# Reading the interface of a minibinder against a bacterial helix-turn-helix protein

We began with a 68-residue minibinder that laid two helices against its target, a bacterial helix-turn-helix domain-containing protein. Every structure and binding outcome here was computed, and none was checked by experiment.

The target sequence: MKKYIESEKLELKEKYTDIICKEIVSFLNGNGGTILIGVRDDGTVLGVDKIDETLRKISDIITTQIEPNPQDEISSELKFEEGKTIIILNINKGRKHIYCQKKYGFSSHGCTIRIGTTCKEMTIEQIKIRYEKKFIDT

The starting binder: GLTDEEYKRILRGYFERLNEYERRIKNTKSEEERKRLKEEFAEVFKGLFKILMAFEKAVEEEERKRNQ

Modelled complex:
Amino acid sequence: MKKYIESEKLELKEKYTDIICKEIVSFLNGNGGTILIGVRDDGTVLGVDKIDETLRKISDIITTQIEPNPQDEISSELKFEEGKTIIILNINKGRKHIYCQKKYGFSSHGCTIRIGTTCKEMTIEQIKIRYEKKFIDT
Amino acid sequence: GLTDEEYKRILRGYFERLNEYERRIKNTKSEEERKRLKEEFAEVFKGLFKILMAFEKAVEEEERKRNQ
């Protein structure tokens, strides 16, 4: 049986790539979850070769590439697994109403949500509902 | 700053316009028209996003003052 299996709350990444920003945003807008870096999608533990560099890249995207800033919702930690080090990103459900990637400007392409094990652009109705109870009819 | 009623009115307008664009984009069969509608959607969405961020900032500032 595989030790690590992708699910609604767990995303596996073999290595750091820029797609991780999309995954973070999608968990923030969704129900939160965990990203494991250094684990292949079949559950194989590969580890992360350049830990410090990878942690810096992650910190950079969290503080500069996501609006609003989600740093209070995200924690990282290291885990020794099978003689290798993997990175664990824990991501809470975001406290703000919506999070988006900055690299698309202010377009909806950057406002994604995780549904099941995939990330999809949020619809306008999904965004509207988040504000509906607070201001739309008061 | 904008009042709650002003935010509500502005946001409702943006959401109504964007919902209409979504429907038109989904229903059009012309790739030319779809591309044009997506460009218009993007401009309106940019305006919405700026208002939403201003709203989030206003809520955050109010909470900070209440906690002093």

From the binder's first helix, Lys8 rested on target Phe135, Phe15 on Ile127 and Lys128, and Leu18 and Glu22 on Ile124. From its second helix, Phe45 and Phe49 met the target's loop around Phe106, while Leu52 and Phe55 lay against target Tyr131. Farther along, binder Glu56 hydrogen-bonded to target His97 and Tyr131, and binder Glu60 formed a salt bridge with target Lys96.

Each mutant was made from, and compared with, the best binder so far, which I'll call the parent sequence.

## 1. L18F/L52M

The L18F/L52M mutant was predicted to be a far weaker binder than the parent sequence. Binder Leu18 had touched target Ile124, and Leu52, on the second helix, target Tyr131. With a bulky ring at one site and a flexible chain at the other, the binder could no longer be placed reliably. Either mutation might have spoiled the fit.

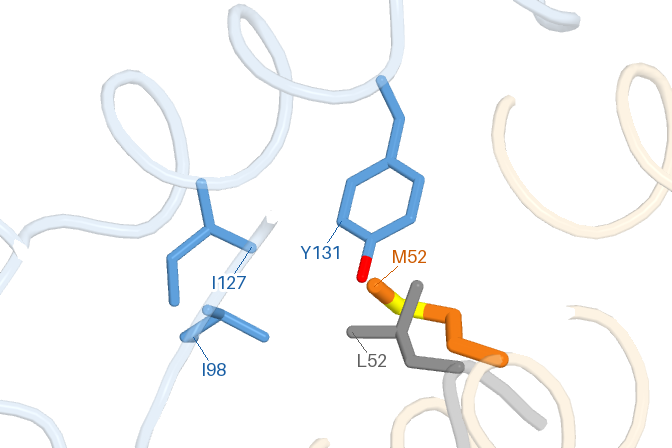
L52M, laid onto the parent's pose near target Ile98, Ile127 and Tyr131, with the old side chain gray, the new one orange and target residues blue. These views use one predicted model apiece and draw its polar contacts as dashes; the discussion ignores those that don't recur across predictions.

## 2. K8M/F45M

When K8M/F45M was applied, predicted binding went down sharply. Binder Lys8 had leaned on target Phe135, while Phe45 spanned the target's Phe106, Ser107, Ser108, Cys111, Ile124 and Ile127. No trustworthy complex emerged afterward. Perhaps methionine could not replace a broad ring bridging loop and helix, although K8M may have shared the blame.

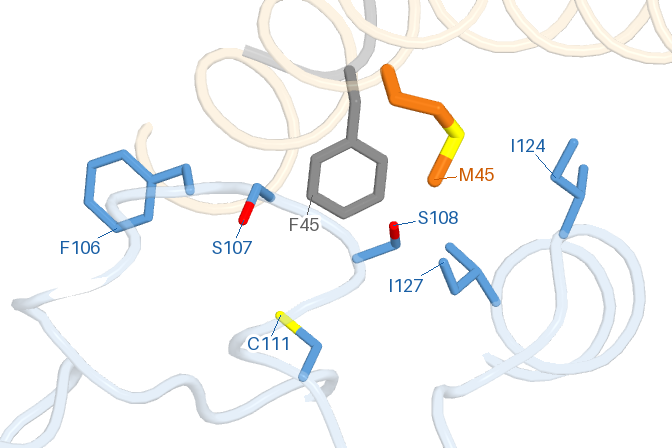
F45M with target Phe106, Ser107, Ser108, Cys111, Ile124 and Ile127.

## 3. F15M

The effect of F15M on computed binding was severely detrimental. Phe15, on the binder's first helix, had nestled against target Ile127 and Lys128; with methionine, the binding mode became uncertain. Since methionine is also hydrophobic, this single mutation suggested that the site needed the ring's size and flat shape as well.

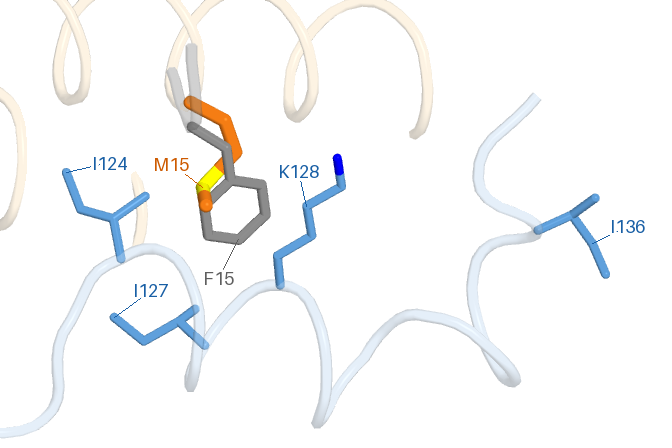
F15M with target Ile124, Ile127, Lys128 and Ile136.

## 4. E5H

Here we examined E5H, and predicted binding was essentially unaffected. Neither glutamate nor histidine at this spot, early in the binder's first helix, kept a lasting contact with the target, which probably explained the indifference. Binder Lys46 lost touch with target Phe106 at no apparent cost. The parent sequence stayed.

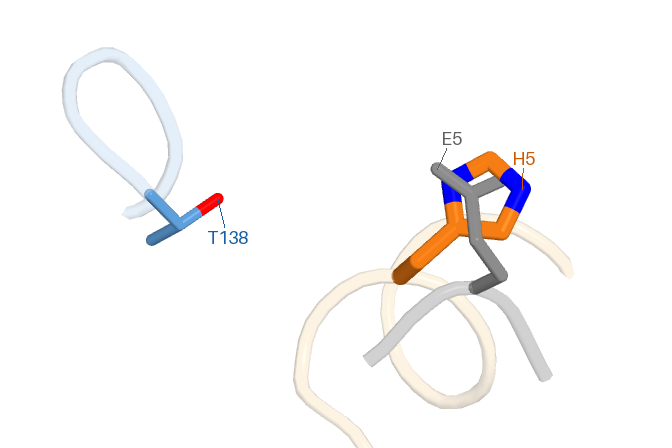
E5H with target Thr138.

## 5. V59Q

So here was the deal with V59Q: it was predicted to bind about the same. Val59, on the binder's second helix, had only grazed target Lys134, and the polar glutamine found no steady partner. Binder Lys46 again slipped off target Phe106. Little seemed to be at stake, and the mutation was not kept.

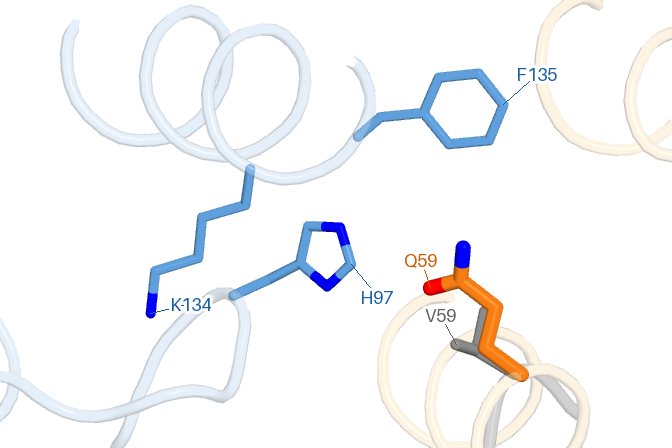
V59Q with target His97, Lys134 and Phe135.

## 6. F15V/E56Y

The F15V/E56Y mutant was modelled as a much weaker binder than the parent sequence, with no dependable placement on the target. Valine removed the binder's ring from target Ile127 and Lys128. Tyrosine replaced a carboxylate that had sat beside target Lys96 and hydrogen-bonded to His97 and Tyr131. Both losses were plausible causes, and this mutant could not separate them.

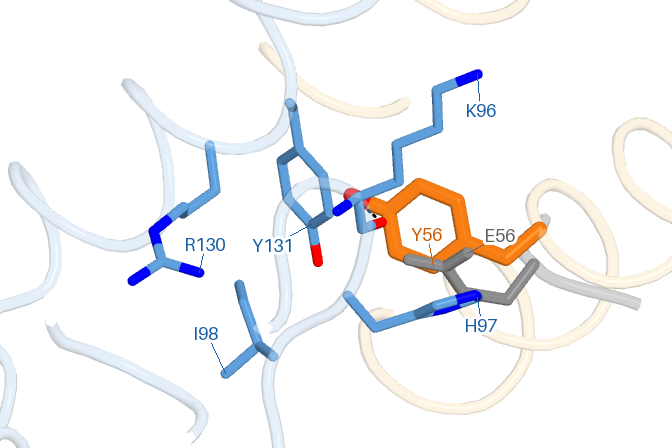
E56Y with target Lys96, His97, Ile98, Arg130 and Tyr131.

## 7. R12V/F45V

With R12V/F45V applied, predicted binding went down. Binder position 12 had no stable target contact before or after. Val45 kept only target Ile124 from the broad patch that phenylalanine had covered, and the binder shifted: its Phe49 left target Glu67 and Cys100 for Ser107 and Ile127. Valine was probably too small to hold the original arrangement, though F45V was never tested alone.

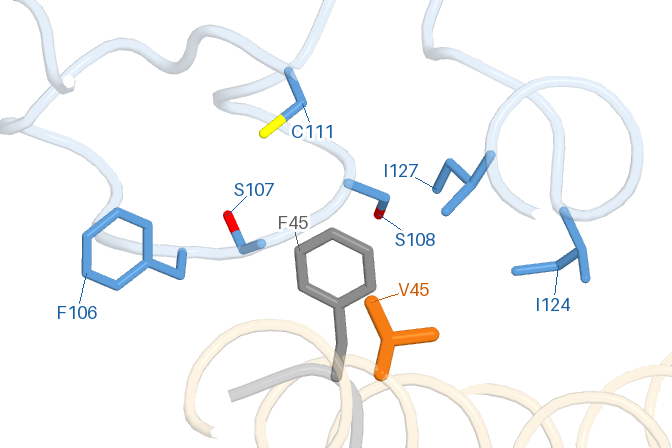
F45V with target Phe106, Ser107, Ser108, Cys111, Ile124 and Ile127.

## 8. L18W

Next we examined L18W, and expected binding was greatly diminished. Binder Leu18 had fitted against target Ile124, whereas the tryptophan mutant found no convincing position. Binder Glu22, Phe41 and Phe45 also gathered around that isoleucine, so a large indole may simply have had no room.

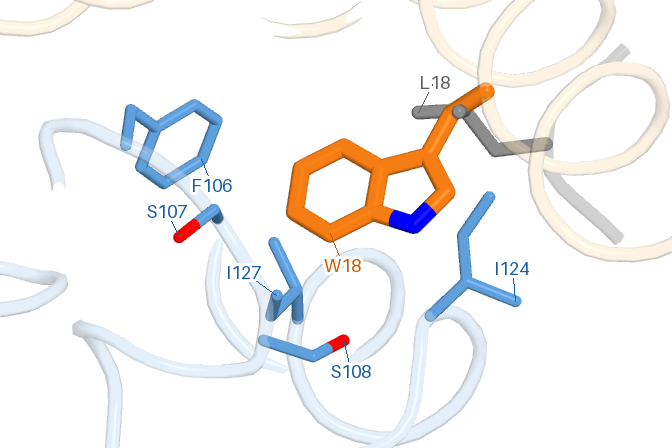
L18W with target Phe106, Ser107, Ser108, Ile124 and Ile127.

## 9. R12S/N19F

Here was the story with R12S/N19F: it was predicted to bind better, and it became the parent sequence. Binder Asn19 had merely brushed target Ile124 and Glu125; phenylalanine settled against both and reached Lys128. Elsewhere, binder Tyr7 gained target Phe135, and binder Lys46 lost target Phe106.

A ring can cover isoleucine and the carbon stems of charged side chains alike, so Phe19 was the likelier contributor. Binder position 12 still made no steady contact, but the two mutations were not tested apart.

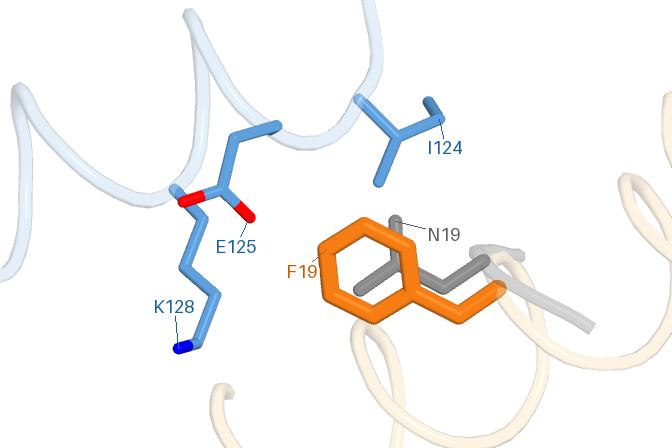
N19F with target Ile124, Glu125 and Lys128.

## 10. F49M/R66K

The F49M/R66K mutant was about level with the parent sequence in predicted binding, and was not kept. Binder Met49 held target Ile98 and Phe106 but lacked the ring's contacts with Glu67 and Cys100. Binder Lys50 and Met53 picked up target Phe106, perhaps compensating. Near the binder's end, position 66 stayed positively charged and unengaged.

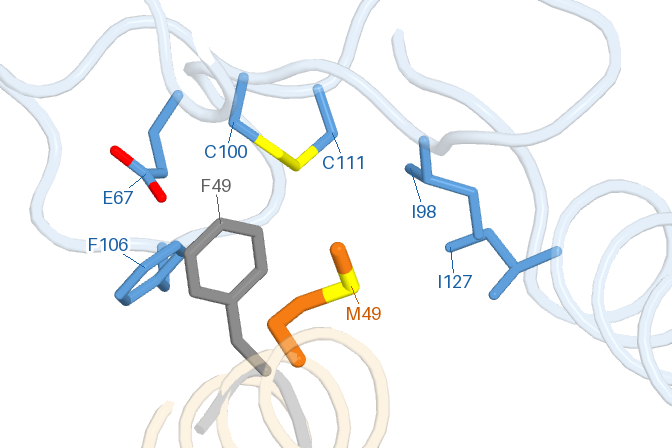
F49M with target Glu67, Ile98, Cys100, Phe106, Cys111 and Ile127.

## 11. I51T

Once I51T was applied, computed binding went up, and the mutation joined the parent sequence. Neither isoleucine nor the smaller, more polar threonine at this second-helix position touched the target consistently. Neighboring binder Leu52 gained target His97, while binder Tyr7 and Leu11 lost target Phe135, and binder Phe55 lost target Lys134. The helices may have settled differently, but the contacts did not explain the gain.

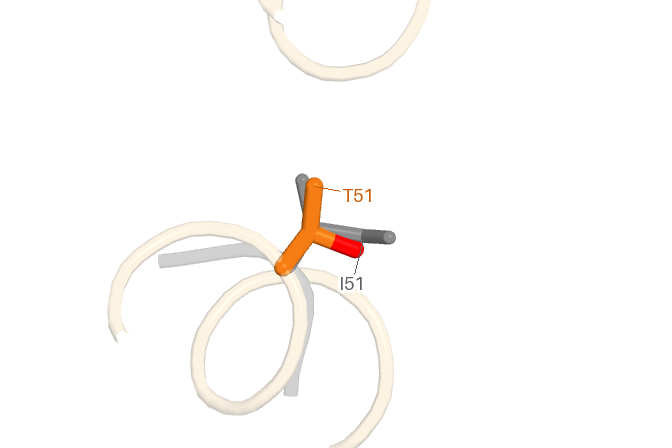
I51T, with no target residue near enough to be drawn.

## 12. F49W

The predicted effect of F49W on binding was detrimental. Binder Phe49 had lain against target Glu67, Ile98, Cys100 and Phe106, and tryptophan kept these while adding Tyr99 and Cys111. However, binder Glu56 lost its hydrogen bond to the backbone of target His97. The bigger ring may have nudged the second helix out of place, so that wider contact came with a poorer fit.

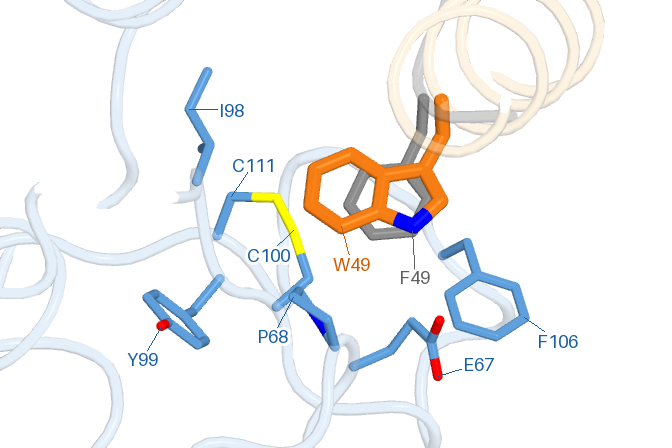
F49W with target Glu67, Pro68, Ile98, Tyr99, Cys100, Phe106 and Cys111.

## 13. E56D

Here we examined E56D. Predicted binding was enhanced, and the mutation was carried forward. Like glutamate, binder Asp56 lay against target Lys96 and His97 and hydrogen-bonded to the histidine's side chain and backbone.

The differences were nearby: binder Leu52 gained a backbone hydrogen bond to target His97 and a contact with Ile98, and binder Phe49 reached target Cys111. Aspartate carries the same charge on a shorter arm, which plausibly drew the helix closer to the target's loop.

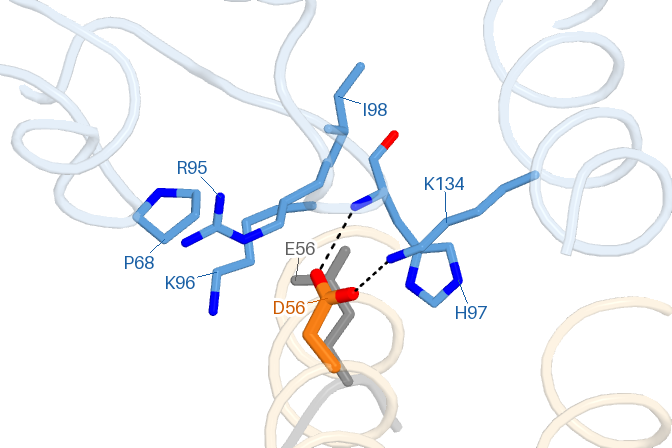
E56D with target Pro68, Arg95, Lys96, His97, Ile98 and Lys134.

## 14. E22L/K46L

The E22L/K46L mutant was computed to be a far weaker binder than the parent sequence. Binder Glu22 had touched target Ile124, and binder Lys46 target Phe106. Leucines might seem suited to such hydrophobic partners, yet no reliable complex formed in the prediction. Earlier mutants had shed the Lys46 contact harmlessly, so I would suspect position 22 or the loss of the charges, though neither was isolated.

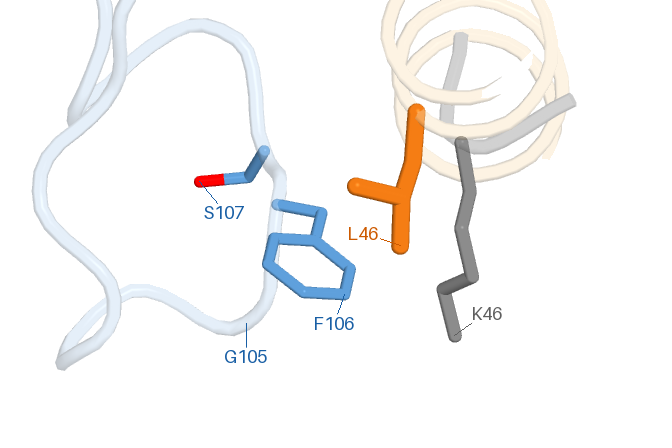
K46L, laid onto the parent's pose, with target Gly105, Phe106 and Ser107.

## 15. F15R

So here was the deal with F15R: it was predicted to bind far worse. By now binder Phe15 lay among target Ile124, Ile127, Lys128 and Tyr131, and arginine left the docking unresolved. It would have put a positive charge into a largely nonpolar patch beside a lysine. Since neutral methionine had also fared badly, losing the ring was the likely common cause.

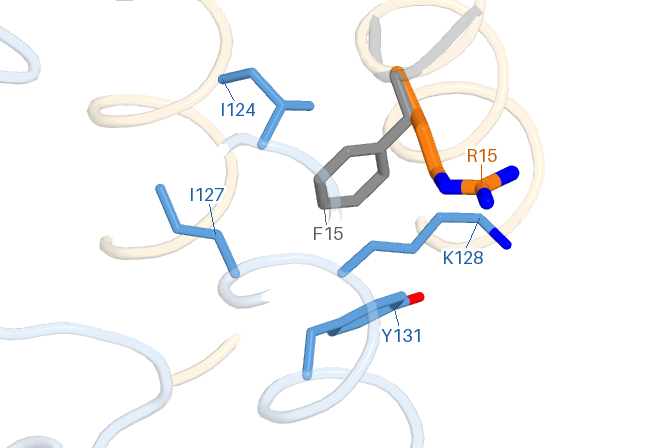
F15R, laid onto the parent's pose, with target Ile124, Ile127, Lys128 and Tyr131.

## 16. L18Y/F55S

The L18Y/F55S mutant was predicted to be a much weaker binder than the parent sequence, and its position on the target was unclear. Tyrosine added bulk where binder Leu18 had met target Ile124, and serine removed a ring from target His97, Tyr131 and Phe135. Crowding at position 18 fitted the earlier aromatic mutants, but F55S could also have contributed.

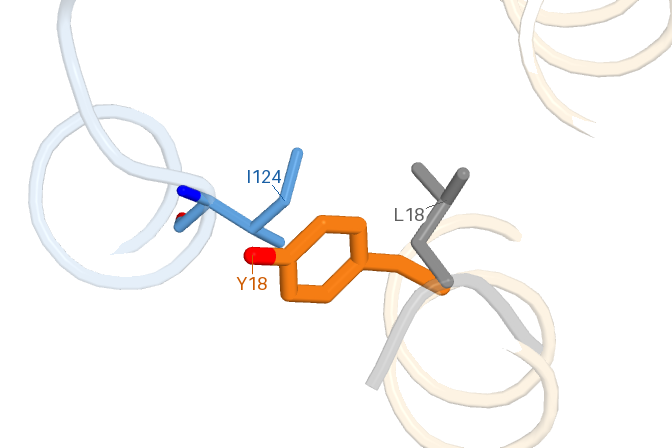
L18Y, laid onto the parent's pose, with target Ile124.

## The final design and what the target wanted

The best design was mutant 13, carrying R12S/N19F/I51T/E56D. It was predicted to bind far better than the start, through a confidently modelled interface.

Its sequence: GLTDEEYKRILSGYFERLFEYERRIKNTKSEEERKRLKEEFAEVFKGLFKTLMAFDKAVEEEERKRNQ

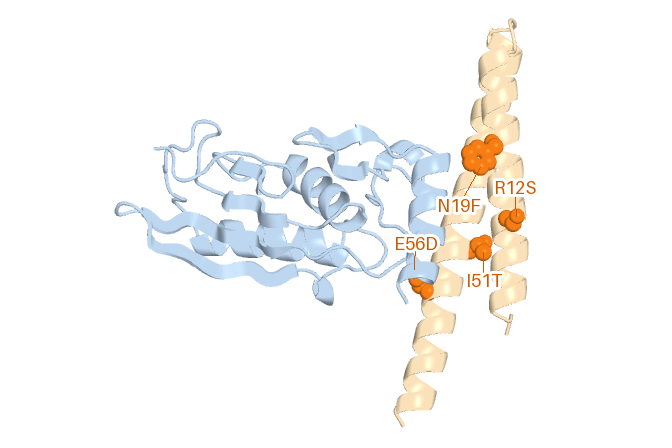
The whole final complex, with the target pale blue, the binder pale orange and side chains that differ from the start as orange spheres.

Along the target's helix from Ile124 to Tyr131, the predictions favored closely fitted hydrophobic side chains: phenylalanine at binder position 15, leucine at 18 and probably phenylalanine at 19. Rings at binder 45, bridging to the target's Phe106 loop, and 55, against target Tyr131 and Phe135, also looked worth keeping, although that evidence came from paired mutations. Binder position 49 accepted phenylalanine or methionine.

At target Lys96 and His97, the predictions favored a short acid, aspartate, at binder position 56, with the unmutated Glu60 salt bridge alongside. They also preferred threonine at binder 51, outside the direct contacts.

They argued against removing the ring at binder 15, shrinking 45, putting aromatics at 18 or tryptophan at 49, and replacing the charged residues at 22 and 46 together with leucine. Added hydrophobic bulk seemed to help at position 19, where the binder had scarcely reached the target, and to hurt where the fit was already close.